# Improving a minibinder against a STAS domain-containing protein

The target is a STAS domain-containing protein from Planctomycetaceae.

Target sequence, possibly one domain of the protein: MVENLEIFEVEVSAPNLVVVPQGSTLQFLYSNVQTESNKVLRLFDAPEIKNVIIDLSKVDYLDSIIIGSIIRLLQRARQTGGQAVFCNACENMQNILKCIKVGSLWPLFETREEAIAAINAN

Starting minibinder sequence: MNREEALKELEEKMRKELDEYYEEVKYNVEDEEDYEEVKDYIWDFFAAVLFSILSRLEDVDSAELMEIFDALEPIYEDLQNEIIEKLR

The two are predicted to dock like this:
Amino acid sequence: MVENLEIFEVEVSAPNLVVVPQGSTLQFLYSNVQTESNKVLRLFDAPEIKNVIIDLSKVDYLDSIIIGSIIRLLQRARQTGGQAVFCNACENMQNILKCIKVGSLWPLFETREEAIAAINAN
Amino acid sequence: MNREEALKELEEKMRKELDEYYEEVKYNVEDEEDYEEVKDYIWDFFAAVLFSILSRLEDVDSAELMEIFDALEPIYEDLQNEIIEKLR
């Protein structure tokens, strides 16, 4: 289910899916971003998965290709009735999220623990 | 740019590029690896156009922005499927 992932690291703890982007596409020359994105998206086929937490702790930049994949994940969680949040964004990542208007729609928390707590409280 | 302009630009830029791309590759797509390269290209271009459009949005409220995000996957999937079927 989460095997052969290089671009994303995924941690499943139902109902939460934690997705940790590992870098931009140039760092994963032989990986197919669409294939990995589809593998991650299929995790929402399981009815026990509702929420996604995008943990940005490993990156200080992401290219448009990976950002597009993240947007797909955010939308899938919303479409299935779940919540989507970000955490652990450095200043540069915060600026990117604001620039593409994602930061105005999905909340950003300082830590993964705060993100999980916010999801549980709501 | 507003929501209507954003979606129009997305569809127009994607259609123009994919028509040109199809003409460029149509005789060189044979095996599954070739089809995967086509899918990669389509996604790469879609993501670049999307990023550009999102960074230029103005005067859109949260509901309009969500409408844009809701439209993305259907647009991408329809365009990808159309090109893949033409190549077969």

All structures and outcomes here are computed predictions, and none has been tested by experiment.

Step 1 makes S55V+E73W, which is predicted to be favorable for binding. In the binder's third helix, E73 gives up a salt bridge to target R76, and the tryptophan lies against target I71 and Q75. In the second helix, S55 only grazes target C99 and K101, whereas valine rests on I100 and makes a backbone hydrogen bond to K101. The pose also shifts: binder D40 moves from target N32 to Q34 and N38, while binder D44 and A47 leave target I65. Added nonpolar contact may explain the gain, but neither edit can be credited alone. This variant becomes the parent sequence, the best design so far and the base for further edits.

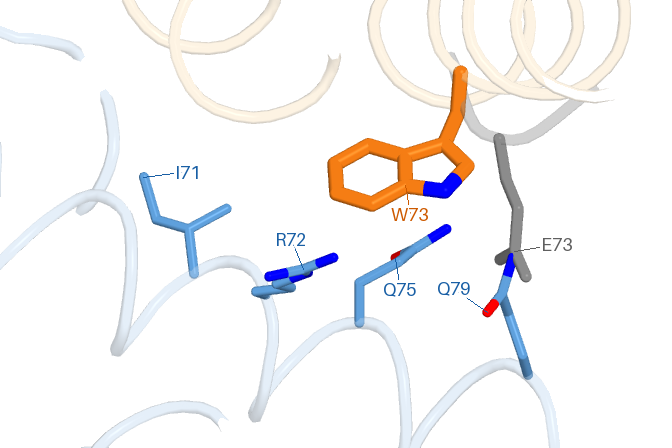
E73W near target I71, R72, Q75 and Q79, with the old binder laid onto the new pose, the old side chain in gray, the new in orange and target residues in blue. Each close-up shows one of several predicted models, with close polar atoms joined by dashes; the discussion ignores those that don't recur across predictions.

In step 2, the W43E variant is predicted to bind far less tightly than the parent sequence. Binder W43, in the second helix, lies over target G68 and R72, and with glutamate there the binder cannot be placed reliably. Glycine leaves room on a helix surface for a broad ring, which a smaller, charged group probably cannot replace. W43 stays.

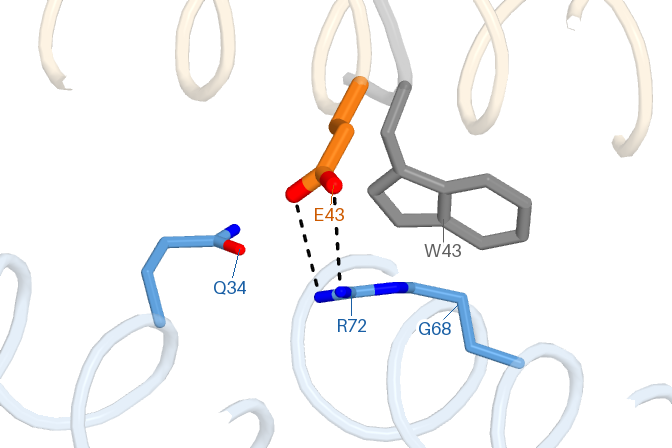
W43E with target Q34, G68 and R72.

For the binder carrying E77L in step 3, the predicted association is disfavored relative to the parent sequence. Binder E77, in the third helix, hydrogen bonds to target Q79, while leucine hardly reaches that residue. A hydrocarbon side chain cannot make this bond, which likely explains the loss, and the edit is dropped.

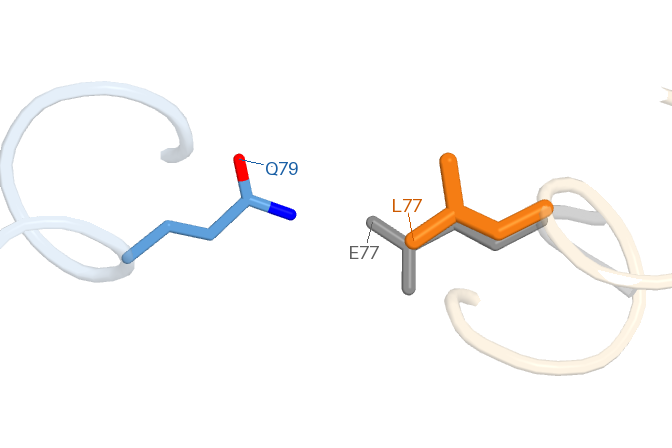
E77L beside target Q79.

In step 4, V49I leaves the binder's modelled hold on the target about as it was. Neither valine nor isoleucine makes lasting target contact from this second-helix position, so the slightly larger side chain seems to have nothing to add. The parent sequence is unchanged.

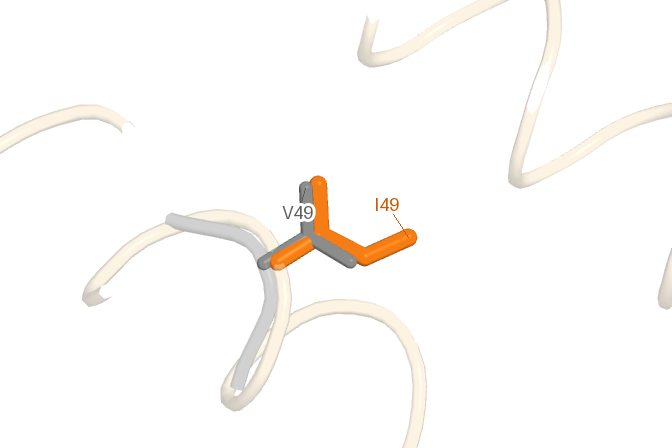
V49I, with no target residue near enough to draw.

The edit in step 5 is L57D, and its predicted effect is a far looser hold. Binder L57, in the loop between the second and third helices, brushes target K101, but aspartate finds no stable partner. Binder V55 loses its backbone hydrogen bond to K101, although binder R56 gains one and binder S62 meets target S104. These modest changes do not fully explain so large a loss, and a disturbed loop is one possibility. Placing an acid near a lysine does not guarantee a salt bridge. L57 is retained.

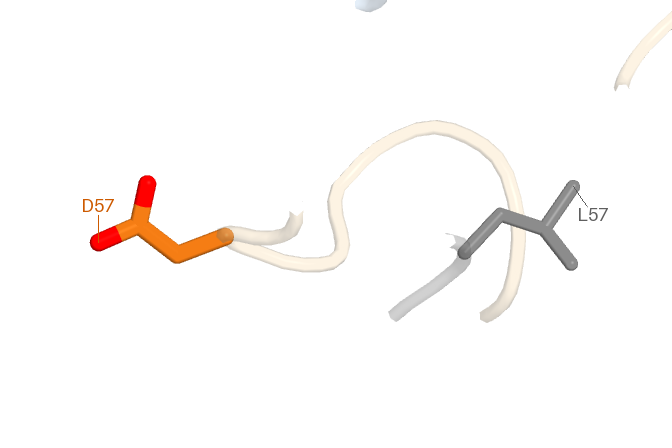
L57D, with the old binder laid onto the new pose and no target residue near enough to draw.

Step 6 builds W43Q+W73L from the parent sequence, and it is predicted to be much the weaker binder. Binder W43 covers target G68 and R72, and binder W73 covers target I71 and Q75. Without both rings, no trustworthy pose emerges. Step 2 suggests that losing the ring at 43 could be enough, but the edits are not separated here, and both are discarded.

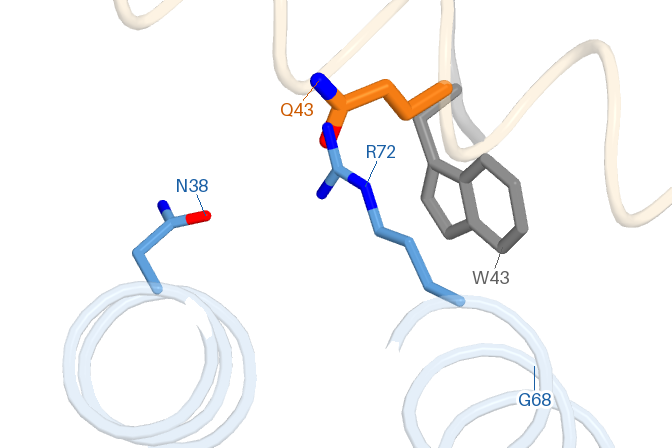
W43Q near target N38, G68 and R72, with the variant laid onto the earlier design's pose.

Step 7 makes F51L+M66W, which is computed to be favorable for binding. In the binder's second helix, F51 touches target S64, I67, G68 and I71, and the smaller leucine keeps S64 and I67. In the third helix, tryptophan preserves methionine's contacts with target R78 and L105, reaches W106 and hydrogen bonds to the L105 backbone. Hydrogen bonds also appear from binder L57 to target K101 and from binder S62 to the backbone of target S104. Tryptophan offers both a wide surface and a hydrogen bond donor, a plausible advantage, though the gain belongs to the pair. Both edits enter the parent sequence.

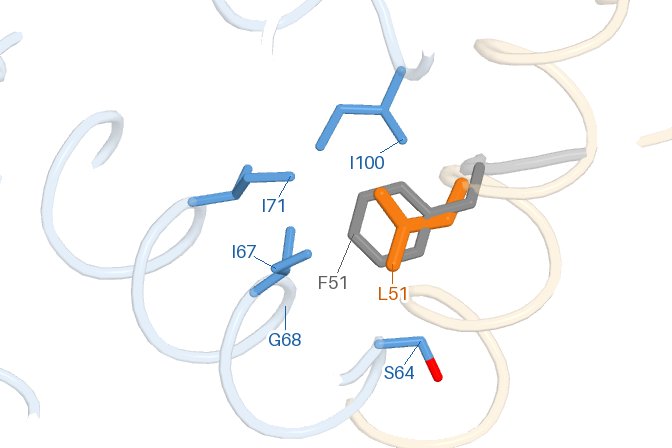
F51L among target S64, I67, G68, I71 and I100.

In step 8, the Y41Q+V55K variant is expected to bind about as tightly as the parent sequence. Binder position 41, in the second helix, has no persistent target contact with either residue. At binder position 55, lysine leans on target C99 instead of I100 and preserves the backbone hydrogen bond to K101, which may be why the swap is tolerated. Neither edit is kept.

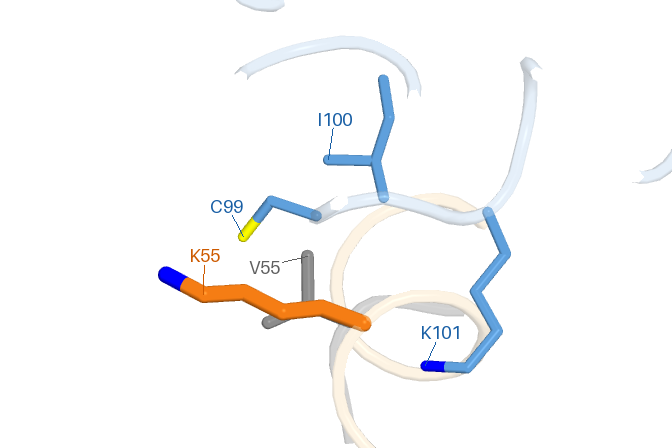
V55K beside target C99, I100 and K101.

For the binder carrying Y41L in step 9, the predicted association is on par with the parent sequence. Leucine, like tyrosine and glutamine, forms no lasting target contact here, suggesting that this position contributes little to recognition. Y41 remains.

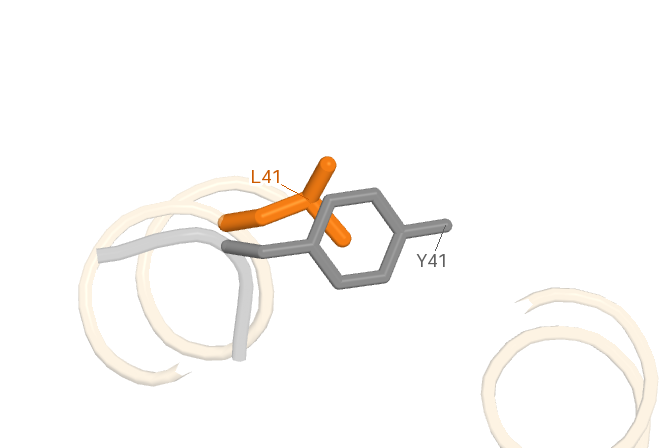
Y41L, with no target residue close enough to show.

In step 10, L54P leaves the predicted hold far looser than that of the parent sequence. Binder L54, late in the second helix, rests against target K101 and makes a backbone hydrogen bond to it. The proline variant has no dependable pose. Proline lacks the amide hydrogen that a helix uses, so it probably distorts this segment as well as removing the leucine contact. The edit is rejected.

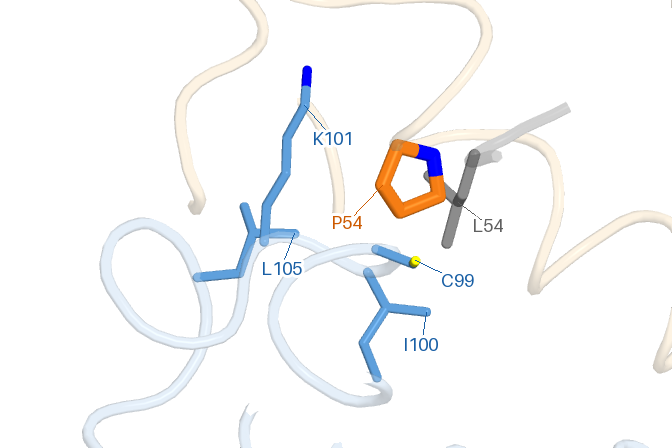
L54P with target C99, I100, K101 and L105.

The edits in step 11 are L50P+V60M, and their computed effect is a much looser hold. Binder L50, in the second helix, only skims target I71, and binder V60, in the loop, has no regular target contact, yet the variant cannot be positioned with confidence. Helix disruption by proline is the likelier cause, although methionine is not tested alone. Neither edit goes forward.

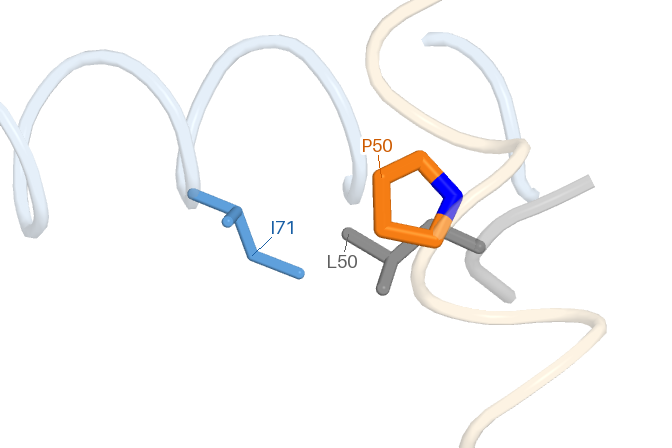
L50P near target I71.

Step 12 builds L51E+L57I from the parent sequence, and it is predicted to be neither stronger nor weaker. Glutamate at binder position 51 keeps contact with target S64, loses I67 and hydrogen bonds to the G68 backbone, perhaps an even trade. In the binder's loop, isoleucine maintains the backbone hydrogen bond to target K101. Set beside step 5, this suggests that position 57 accepts another nonpolar residue more readily than aspartate. The parent sequence stands.

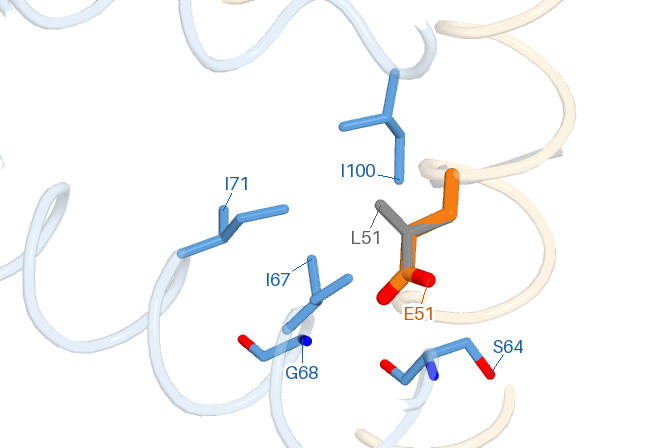
L51E among target S64, I67, G68, I71 and I100.

Step 13 makes F69D, which is predicted to be highly unfavorable for binding. Binder F69, in the third helix, nestles among target I71, Q75, L105 and W106, and with aspartate no convincing complex is found. This largely nonpolar patch suits a phenyl ring, whereas a short acid would presumably leave a gap and bury an unpaired charge. F69 stays.

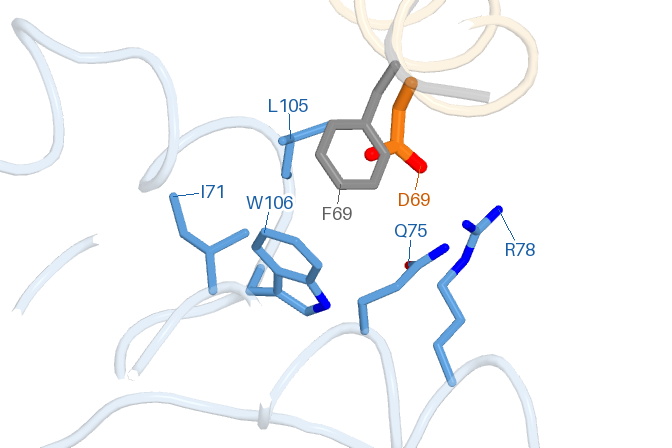
F69D near target I71, Q75, R78, L105 and W106, with the variant laid onto the earlier design's pose.

In step 14, the W73H variant is modelled to bind about as tightly as the parent sequence. The smaller ring keeps target Q75 but loses I71, and binder F69 loses I71 too. Meanwhile, binder W43 picks up I71 and hydrogen bonds to the backbone of target G68, and binder D40 forms a salt bridge with target R72. These changes may offset one another, so tryptophan does not appear essential at 73. The edit is not adopted.

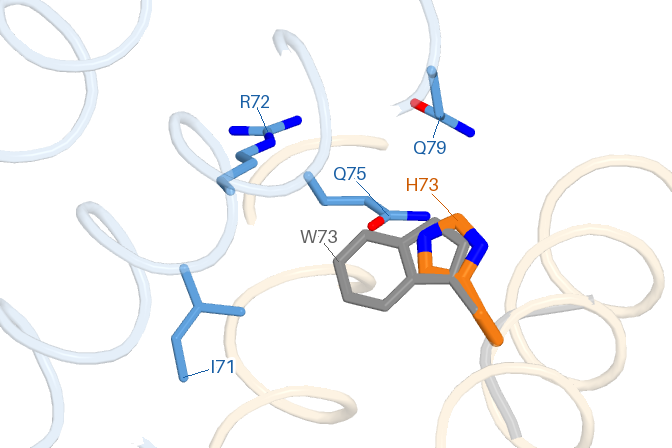
W73H with target I71, R72, Q75 and Q79.

For the binder carrying W66V in step 15, the computed association is disfavored relative to the parent sequence. Binder W66 spans target R78, L105 and W106 and hydrogen bonds to the L105 backbone, while valine makes only glancing contact with target S104 and L105. Binder S62 also loses its hydrogen bond to S104. Valine seems too short to cover this surface, so W66 is kept.

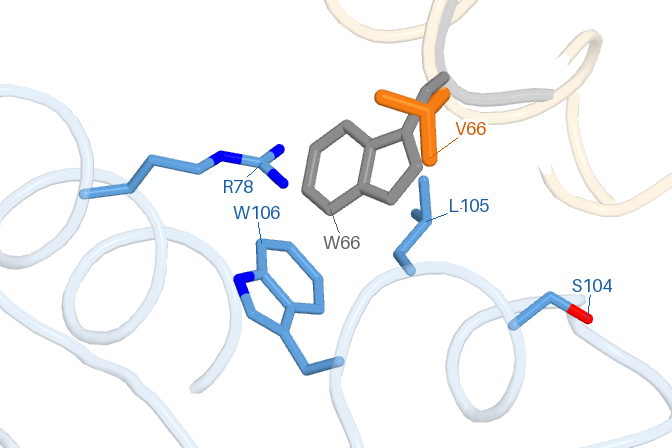
W66V beside target R78, S104, L105 and W106.

In step 16, W66M+W73F leaves the predicted hold about as it was. Binder M66 still reaches target R78 and L105, though the W106 contact and the hydrogen bond to L105 are gone. Binder F73 meets target Q75 and Q79 rather than I71 and Q75. Salt bridges form from binder E36 to target R42 and from binder D40 to target R72, possibly compensating. With step 15, this suggests that reach matters at 66, and it cautions against crediting step 7 to tryptophan alone. The parent sequence is unchanged.

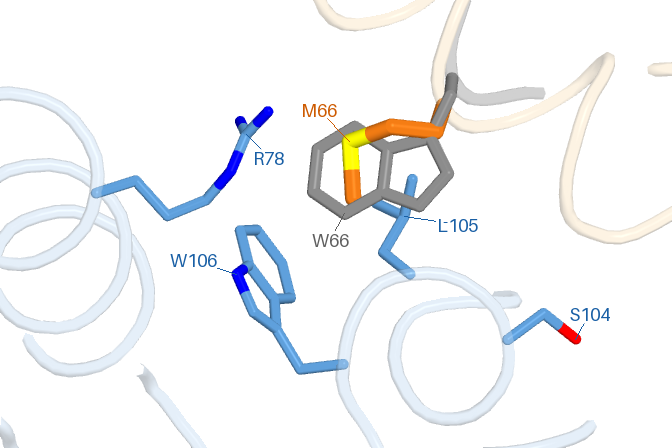
W66M beside target R78, S104, L105 and W106.

The edit in step 17 is V55A, and the expected hold is neither tighter nor looser. Alanine loses valine's contact with target I100 but keeps the backbone hydrogen bond to K101. As with lysine in step 8, backbone placement appears to matter more here than the side chain. Binder V55 remains.

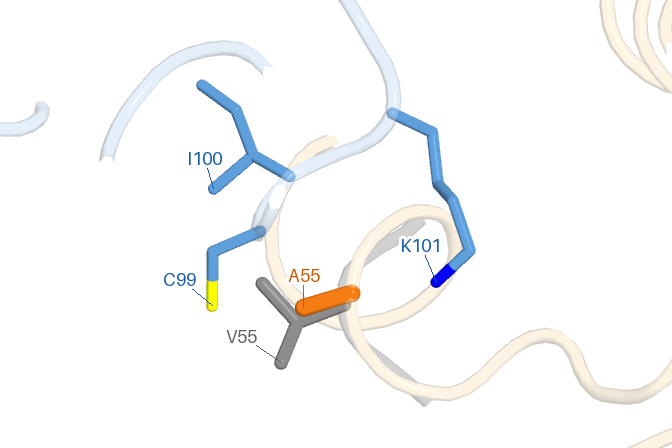
V55A with target C99, I100 and K101.

Step 18 builds W43Y from the parent sequence, and it is predicted to be the stronger binder. Like tryptophan, tyrosine lies against target G68 and R72, and it also hydrogen bonds to their backbone. Binder E36 and D40 gain salt bridges to target R42 and R72, respectively, and binder L57 settles against target K101. The same salt bridges appear in step 16 without a net gain, so the benefit may come from pairing an aromatic ring with a well-placed hydroxyl. W43Y enters the parent sequence.

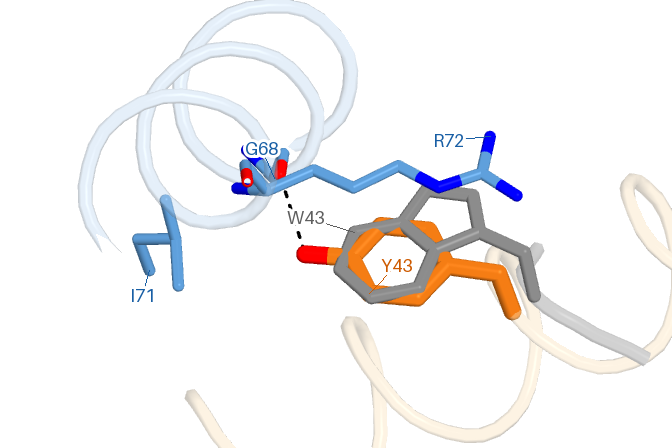
W43Y with target G68, I71 and R72.

Step 19 makes L65V+W66R, which is computed to be highly unfavorable for binding. In the binder's third helix, L65 contacts target K101, S104 and L105, while W66 covers target R78, L105 and W106. The variant yields no reliable pose. Valine shortens the reach and favors helices less, and arginine may be repelled by target R78, but their separate effects are unknown. Both edits are dropped.

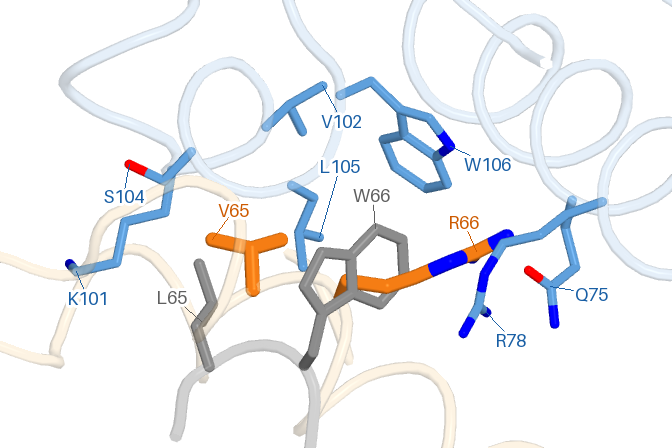
L65V+W66R near target Q75, R78, K101, V102, S104, L105 and W106, with the variant laid onto the earlier design's pose.

The best design overall is the one from step 18, carrying W43Y+F51L+S55V+M66W+E73W. It is predicted to bind far better than the starting design, and its interface is modelled with confidence.

Final sequence: MNREEALKELEEKMRKELDEYYEEVKYNVEDEEDYEEVKDYIYDFFAAVLLSILVRLEDVDSAELWEIFDALWPIYEDLQNEIIEKLR

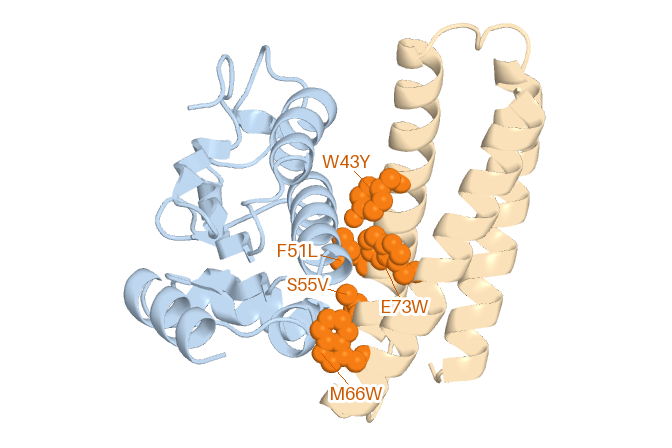
The whole final complex, with the target in pale blue, the binder in pale orange and side chains that differ from the start as orange spheres.

Against this target, the predictions favor an interface built around aromatic side chains on the binder's second and third helices. Binder position 43 wants a ring over target G68 and R72, with tyrosine the best of those tried. Phenylalanine suits binder position 69, among target I71, Q75, L105 and W106. Binder position 66 favors a long, largely nonpolar residue such as tryptophan or methionine to reach target R78 and L105, with leucine beside it at binder position 65. At binder position 73, tryptophan, histidine and phenylalanine all appear workable against target Q75.

Around these anchors, the predictions favor keeping the backbone hydrogen bonds from binder positions 54, 55 and 57 to target K101, with a nonpolar side chain at 57. Acidic binder residues line the polar edge: E36, D40 and D44 face target Q34, N38, R42 and R72, D70 pairs with target R78, and E77 bonds to target Q79, though only E77 is tested directly. Binder positions 41, 49, 51 and 55 tolerate the replacements tried. The edits to avoid, on these predictions, are proline in the second helix, an acid at 43, 57 or 69, valine at 66, leucine at 77, and the pairs W43Q+W73L and L65V+W66R.